# Side-chain substitutions in a minibinder against a Sphingomonas PqqD family protein

The starting design is a 93-residue minibinder that lays a short strand and two helices against its target, a PqqD family protein from Sphingomonas.

Target sequence: MTTYRRTSELLEAEVGDELVGLEPRLGHCFGLNSVAADVWRQLEQPQTFAALRDYLLTNYEVESEQCAHELRELLDEMAAKGLVAAEA

Starting design: SNVVERDKGGAEAIIKRLLRRAKEAKEEVFELRRKRRGEGARLEEEDQRRYERLMRNLPTLLTIVEFLAELAGTEPARRRLEEVRRVWREVQQ

The predicted pose of the binder on its target:
Amino acid sequence: MTTYRRTSELLEAEVGDELVGLEPRLGHCFGLNSVAADVWRQLEQPQTFAALRDYLLTNYEVESEQCAHELRELLDEMAAKGLVAAEA
Amino acid sequence: SNVVERDKGGAEAIIKRLLRRAKEAKEEVFELRRKRRGEGARLEEEDQRRYERLMRNLPTLLTIVEFLAELAGTEPARRRLEEVRRVWREVQQ
Repeated sequence: MTTYRRTSELLEAEVGDELVGLEPRLGHCFGLNSVAADVWRQLEQPQTFAALRDYLLTNYEVESEQCAHELRELLDEMAAKGLVAAEA
Repeated sequence: SNVVERDKGGAEAIIKRLLRRAKEAKEEVFELRRKRRGEGARLEEEDQRRYERLMRNLPTLLTIVEFLAELAGTEPARRRLEEVRRVWREVQQ
């Protein structure tokens, strides 16, 4: 059971369905598309992969296996940018 | 790509979007203020929460634009920053 949590704090501005986030300590600014913004918001508290997947399946019209694949890619992107981390 | 890091080259485009959002937020604040005056000097709970969120988010938006304008370092970015500052001053009056 993998739990994800935020590893950065962002100042956030919503623009349409997207999010612009500023990480002020290192001066990095990120654009998050609508799905990424939703996942980021869900991670206000730590969440398991399954919980994030179930949230997306409830809120998007997507098949379960495709959802899991795309969520894995998204979390990998966020981790590579220092925004989240996986915990065992 | 779901997450894009913005660099110096992309900062102006984001500032333009944030300025547009700031102007929209100002109009929303003014609309809620007019509604408050017309409805016995108070807002319904949902509108009051929306008003408080707008007033909290505008200075955060300004902070992001200040950072991006410094990063961009261009005259258009500085000009747009001044416009966002004006929006905030107008909302505070």

The binder's N-terminal segment pairs with a target strand through backbone hydrogen bonds to Cys29, Gly31 and Asn33, and its tip reaches Glu77 on a target helix. Binder helix 1 meets target Val15, Glu18 and Val20, while helix 2 covers a largely nonpolar patch that includes target Leu11, Ala13, Leu22 and Cys29. All structures here are predictions, and every binding outcome is computed from them rather than measured. Each trial makes one substitution in the template, the best design so far.

## 1. Isoleucine 64 to arginine

Changing isoleucine 64 to arginine in helix 2 makes predicted affinity fall sharply. The isoleucine rests against target Leu11, Glu12, Ala13 and Leu22. The variant cannot be placed reliably on the target, so its contacts are unknown, but a long, charged side chain probably suits this mostly nonpolar site poorly. The template is unchanged.

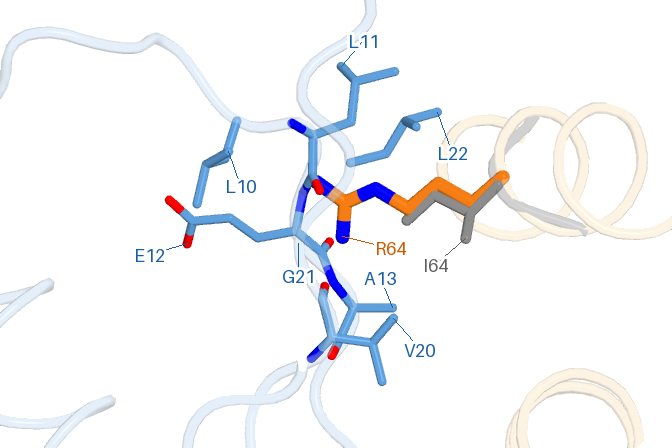
Isoleucine 64 to arginine, overlaid on the template's pose, with the old side chain in gray, the new one in orange and target residues including Leu11, Ala13, Val20 and Leu22 in blue. These views use one predicted model apiece and draw its polar contacts as dashes; the discussion ignores those that don't recur across predictions.

## 2. Threonine 60 to alanine

With threonine 60 changed to alanine in helix 2, predicted affinity rises. The threonine touches target Leu11, whereas the alanine sits against target Ala13. Binder Asn57 gains packing and a hydrogen bond to the backbone of target Glu14, while binder Ile14 leaves target Val20. The smaller side chain may let the helix settle closer. This variant becomes the template.

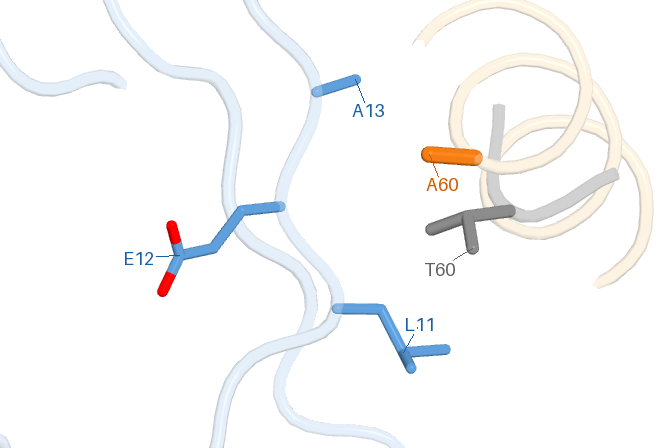
Threonine 60 to alanine, beside target Leu11, Glu12 and Ala13.

## 3. Arginine 21 to methionine

The substitution of arginine 21 to methionine in helix 1 leaves the design less likely to bind, by the model. Both side chains touch target Val15, but binder Leu18 loses its contact with target Val20. Whether that loss causes the decline is unclear, and the template keeps its arginine.

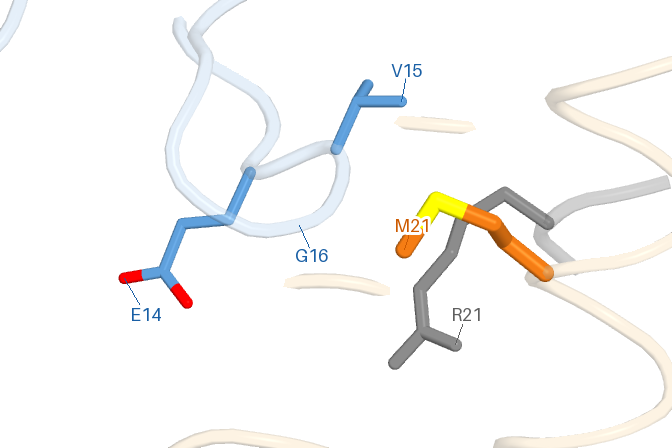
Arginine 21 to methionine, with target Glu14, Val15 and Gly16.

## 4. Arginine 53 to tryptophan

When arginine 53 changes to tryptophan in helix 2, predicted affinity falls steeply. The arginine forms a salt bridge with target Glu14, which the neutral tryptophan only grazes. Binder Asn57 also loses its hydrogen bond to that residue's backbone, and helix 1 rearranges its contacts with target Val15 and Val20. Losing the polar interactions at Glu14 is the likely cost. The substitution is dropped.

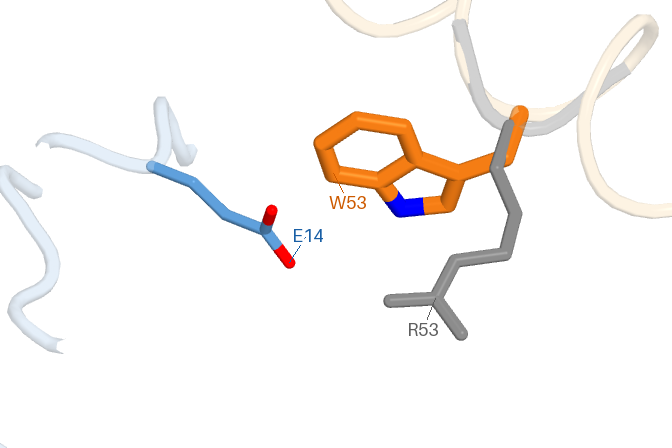
Arginine 53 to tryptophan near target Glu14, with the earlier binder superimposed on the new pose.

## 5. Valine 4 to leucine

Changing valine 4 to leucine in the binder's strand leaves predicted affinity about the same. Either residue makes a backbone hydrogen bond with target Gly31, an interaction that plausibly depends little on which of these side chains is present. The template retains valine.

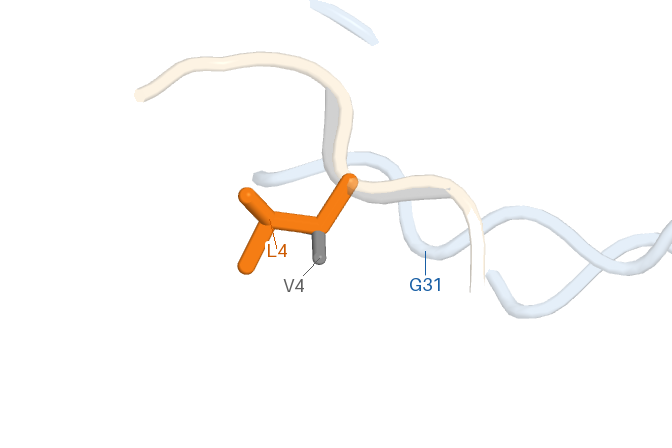
Valine 4 to leucine, opposite target Gly31.

## 6. Phenylalanine 67 to tyrosine

After phenylalanine 67 changes to tyrosine in helix 2, the design is about as likely to bind, by the model. Both rings lie against target Leu22 and Pro24. The tyrosine also reaches target Leu11, while binder Val3 loses contact with target Leu32. The site appears to accept a hydroxyl without benefiting from it, and the template stands.

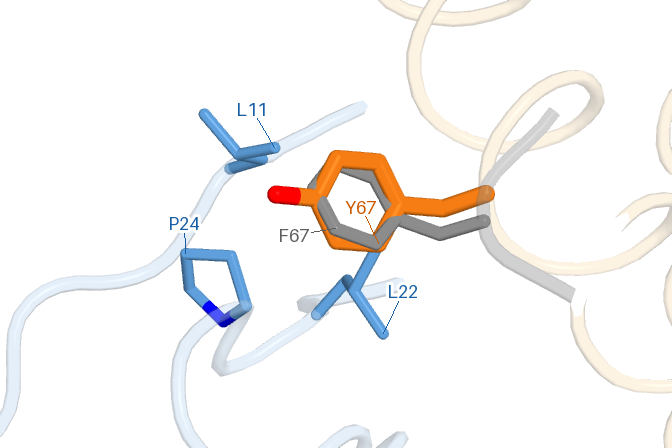
Phenylalanine 67 to tyrosine, with target Leu11, Leu22 and Pro24.

## 7. Arginine 21 to proline

With arginine 21 changed to proline, predicted affinity falls. Contact with target Val15 persists, but binder Arg17 loses its salt bridge to target Glu18 and binder Leu18 separates from target Val20. Proline lacks the amide hydrogen used in helical hydrogen bonding, so it may distort helix 1. It is not carried forward.

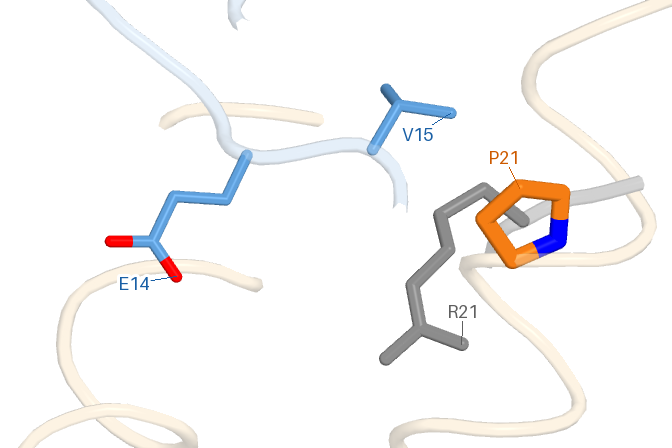
Arginine 21 to proline, next to target Glu14 and Val15.

## 8. Isoleucine 14 to threonine

The substitution of isoleucine 14 to threonine in helix 1 makes the design more likely to bind, by the model. In the template the isoleucine touches target Cys29, whereas the smaller, more polar threonine has no consistent target partner. Binder Val3 also loses contact with target Leu32. These losses do not explain the improvement. The template now carries Thr14 and Ala60.

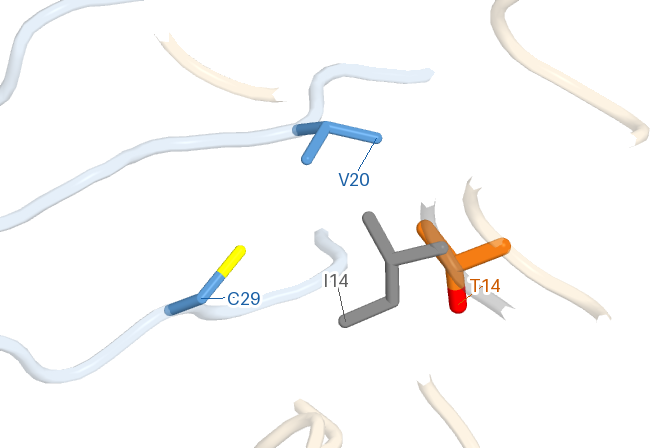
Isoleucine 14 to threonine, with target Val20 and Cys29.

## 9. Isoleucine 64 to phenylalanine

Changing isoleucine 64 to phenylalanine brings a large fall in predicted affinity. The isoleucine now rests on target Val20, while the ring also touches target Leu11, Glu12, Gly21, Leu22 and Cys29. The binder's N-terminal segment gains contacts too, but its Leu18, Asn57 and Ala60 lose their packing against target Val20, Ala13 and Leu11, respectively. Although it touches more of the target, the bulky ring may keep the helices from seating well. Isoleucine stays.

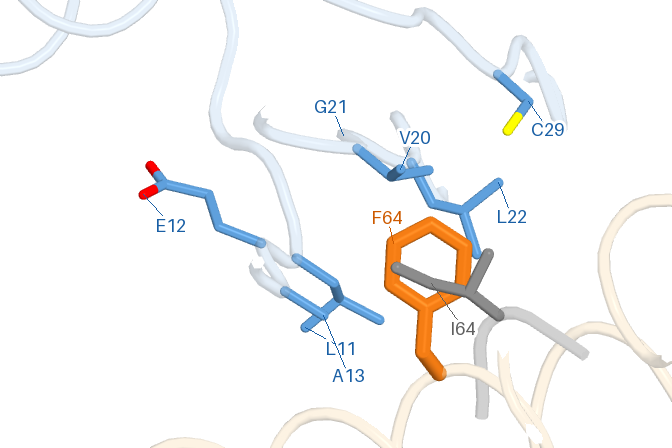
Isoleucine 64 to phenylalanine, among target residues including Leu11, Val20, Leu22 and Cys29.

## 10. Leucine 61 to arginine

When leucine 61 changes to arginine in helix 2, predicted affinity falls. The arginine keeps the contact with target Ala13 and adds a hydrogen bond to the backbone of target Glu14, but binder Asn57 loses its contacts with both. Displacing Asn57 seems to outweigh new packing by binder Glu5, Thr14 and Leu18. The template keeps leucine.

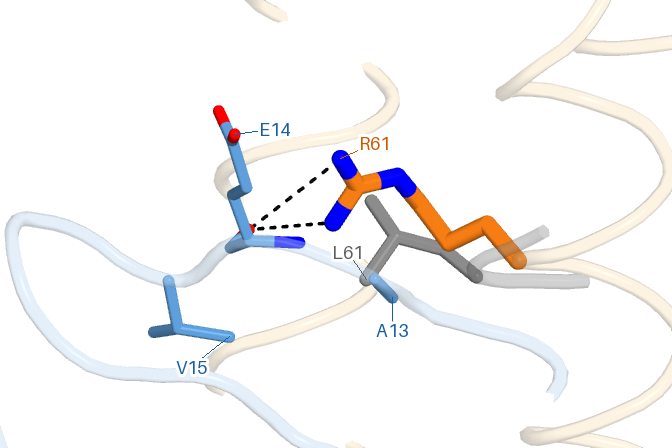
Leucine 61 to arginine, alongside target Ala13, Glu14 and Val15.

## 11. Glutamine 48 to glutamate

Changing glutamine 48 to glutamate in helix 2 has little effect on predicted affinity. Neither residue keeps a stable contact with the target, so the added negative charge probably lies too far from the interface to matter. The template remains as it is.

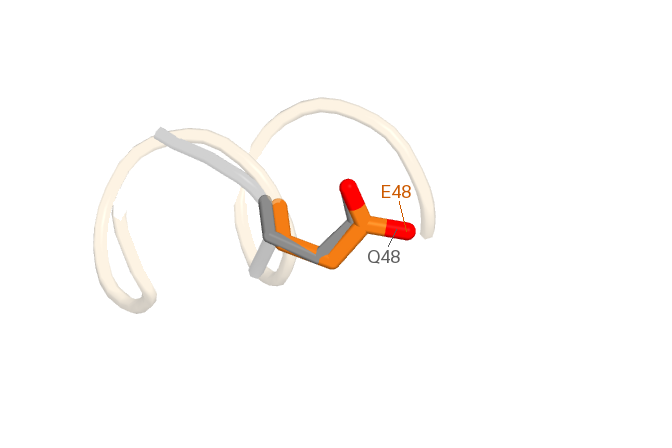
Glutamine 48 to glutamate, with no target residue near enough to show.

## 12. Arginine 21 to valine

With arginine 21 changed to valine, predicted affinity holds roughly steady, and the template is kept. The arginine leans on target Val15, while the short valine only brushes that residue and its neighbor Glu14. Binder Glu5 gains contact with target His28. Binder Leu18 leaves target Val20, just as with methionine and proline, so that loss alone does not explain their poorer outcomes on the earlier template.

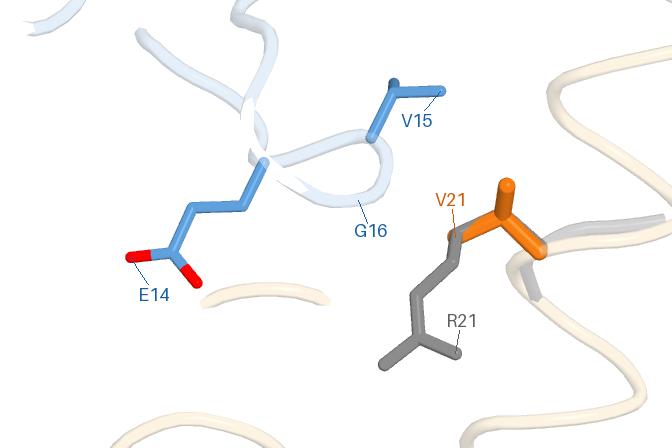
Arginine 21 to valine, near target Glu14, Val15 and Gly16.

## 13. Leucine 68 to tyrosine

The substitution of leucine 68 to tyrosine in helix 2 makes the design far less likely to bind, by the model. Both residues touch target Cys29, though binder Phe67 loses its own contact there. Binder Arg6 gains a salt bridge to target Glu18, and binder Ile64 reaches target Leu22. These shifts hardly account for so large a fall; the ring's bulk or its hydroxyl could be responsible. The variant is set aside.

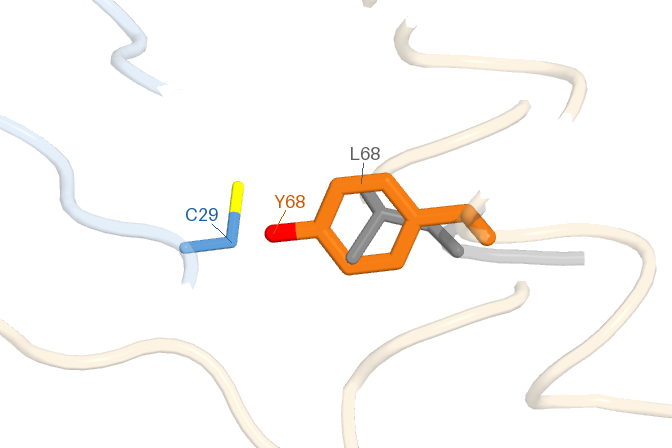
Leucine 68 to tyrosine, beside target Cys29.

## 14. Asparagine 2 to serine

Changing asparagine 2 to serine in the N-terminal loop leaves predicted affinity essentially level. Serine preserves the hydrogen bonds to target Asn33 and Glu77 but gives up packing against target Asn33 and Leu74. Binder Ser1 gains a hydrogen bond to target Glu77. The hydrogen bonds appear to matter more than the packing here. The template retains asparagine.

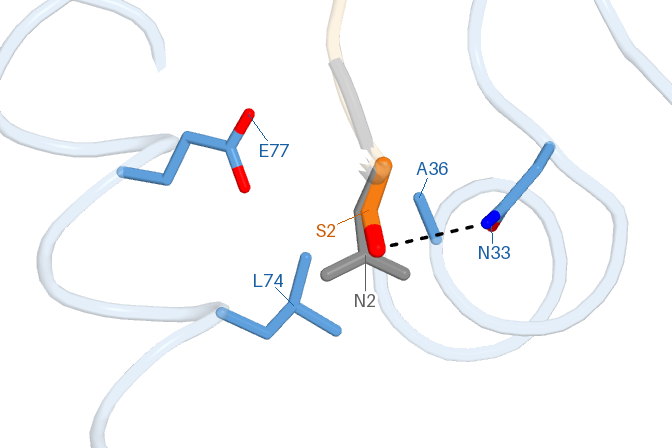
Asparagine 2 to serine, with target Asn33, Ala36, Leu74 and Glu77.

## 15. Leucine 68 to phenylalanine

After leucine 68 changes to phenylalanine, the design is about as likely to bind, by the model, and leucine stays. The ring maintains contact with target Cys29. As with tyrosine, binder Phe67 loses that partner and binder Ile64 gains target Leu22, among other shifts. Because the two rings differ only by a hydroxyl, tyrosine's penalty probably comes from placing that polar group in nonpolar surroundings.

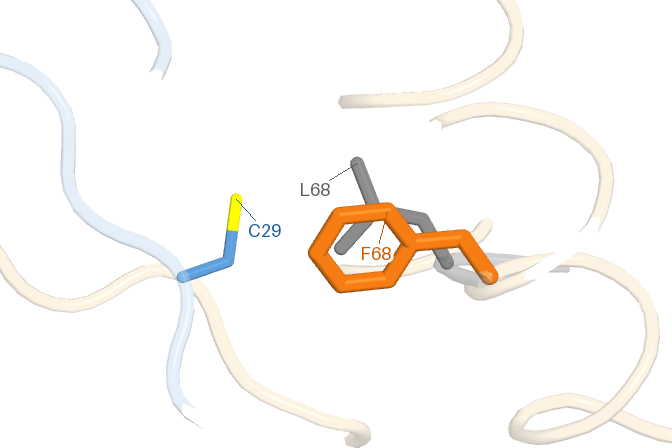
Leucine 68 to phenylalanine, next to target Cys29.

## 16. Threonine 63 to lysine

With threonine 63 changed to lysine in helix 2, predicted affinity falls. Either side chain touches target Leu11. Despite some gains at binder Asn2 and Ile64, binder Ala60 loses contact with target Ala13, and the backbone of binder Val3 loses its hydrogen bond to target Glu77. A long, charged residue may shift the helix on the nonpolar patch. The substitution is not kept.

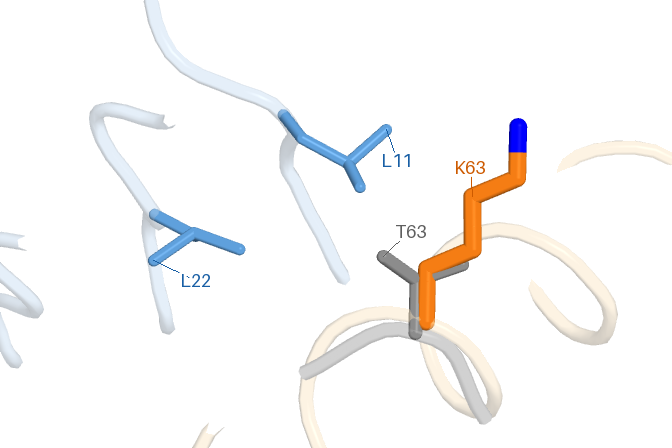
Threonine 63 to lysine, with target Leu11 and Leu22.

## 17. Arginine 6 to isoleucine

When arginine 6 changes to isoleucine, just after the binder's strand, predicted affinity rises. The isoleucine keeps the backbone hydrogen bond and packing with target Cys29 and adds contact with target Phe30. Binder Ile64 gains target Leu11 and Ala13, and binder Asn2 adds a hydrogen bond to target Glu77. A nonpolar, beta-branched residue may suit both this surface and the extended backbone. This variant becomes the template.

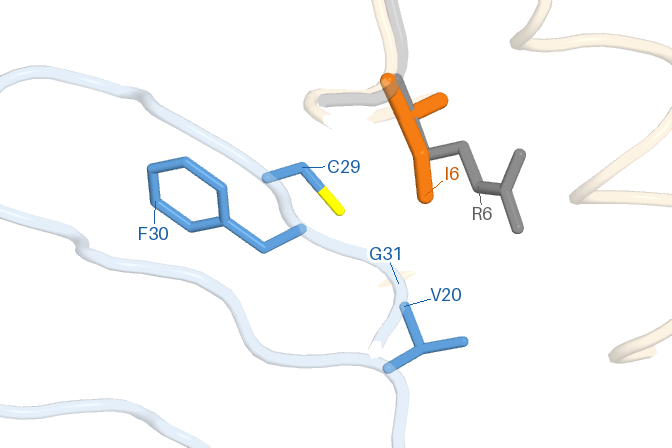
Arginine 6 to isoleucine, with target Val20, Cys29, Phe30 and Gly31.

## The resulting design and the target's preferences

The best design overall combines threonine 60 to alanine, isoleucine 14 to threonine and arginine 6 to isoleucine. Its predicted affinity is far above that of the starting design, and its interface is modelled with confidence.

Final design: SNVVEIDKGGAEATIKRLLRRAKEAKEEVFELRRKRRGEGARLEEEDQRRYERLMRNLPALLTIVEFLAELAGTEPARRRLEEVRRVWREVQQ

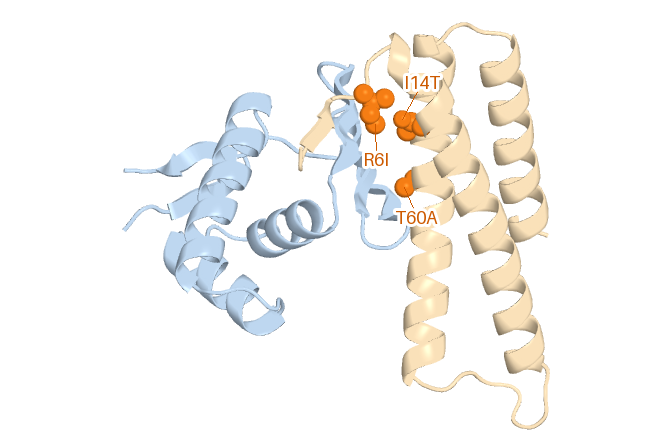
The whole final complex, with the target in pale blue, the binder in pale orange and the side chains that differ from the start as orange spheres.

The predictions favor a binder whose positions 2, 4 and 6 pair through the backbone with target Asn33, Gly31 and Cys29, with its N-terminus hydrogen bonded to target Glu77. Position 2 accepts asparagine or serine, position 4 accepts valine or leucine, and position 6 does better with isoleucine than arginine.

On helix 2, they favor closely fitting side chains over the target's nonpolar patch: a small alanine at 60, leucine at 61, threonine at 63 and isoleucine at 64. Phenylalanine or tyrosine serves at 67, and leucine or phenylalanine at 68. Beside this patch, binder Arg53 and Asn57 supply a salt bridge and a hydrogen bond to target Glu14. On helix 1, binder Arg17 pairs with target Glu18, threonine is preferred to isoleucine at 14, and arginine or valine serves at 21.

The substitutions most worth avoiding, by the model, are arginine or phenylalanine at binder position 64, tyrosine at 68 and tryptophan in place of the salt-bridging Arg53. Long, positively charged residues at 61 or 63, and methionine or proline at 21, carry smaller but clear predicted costs.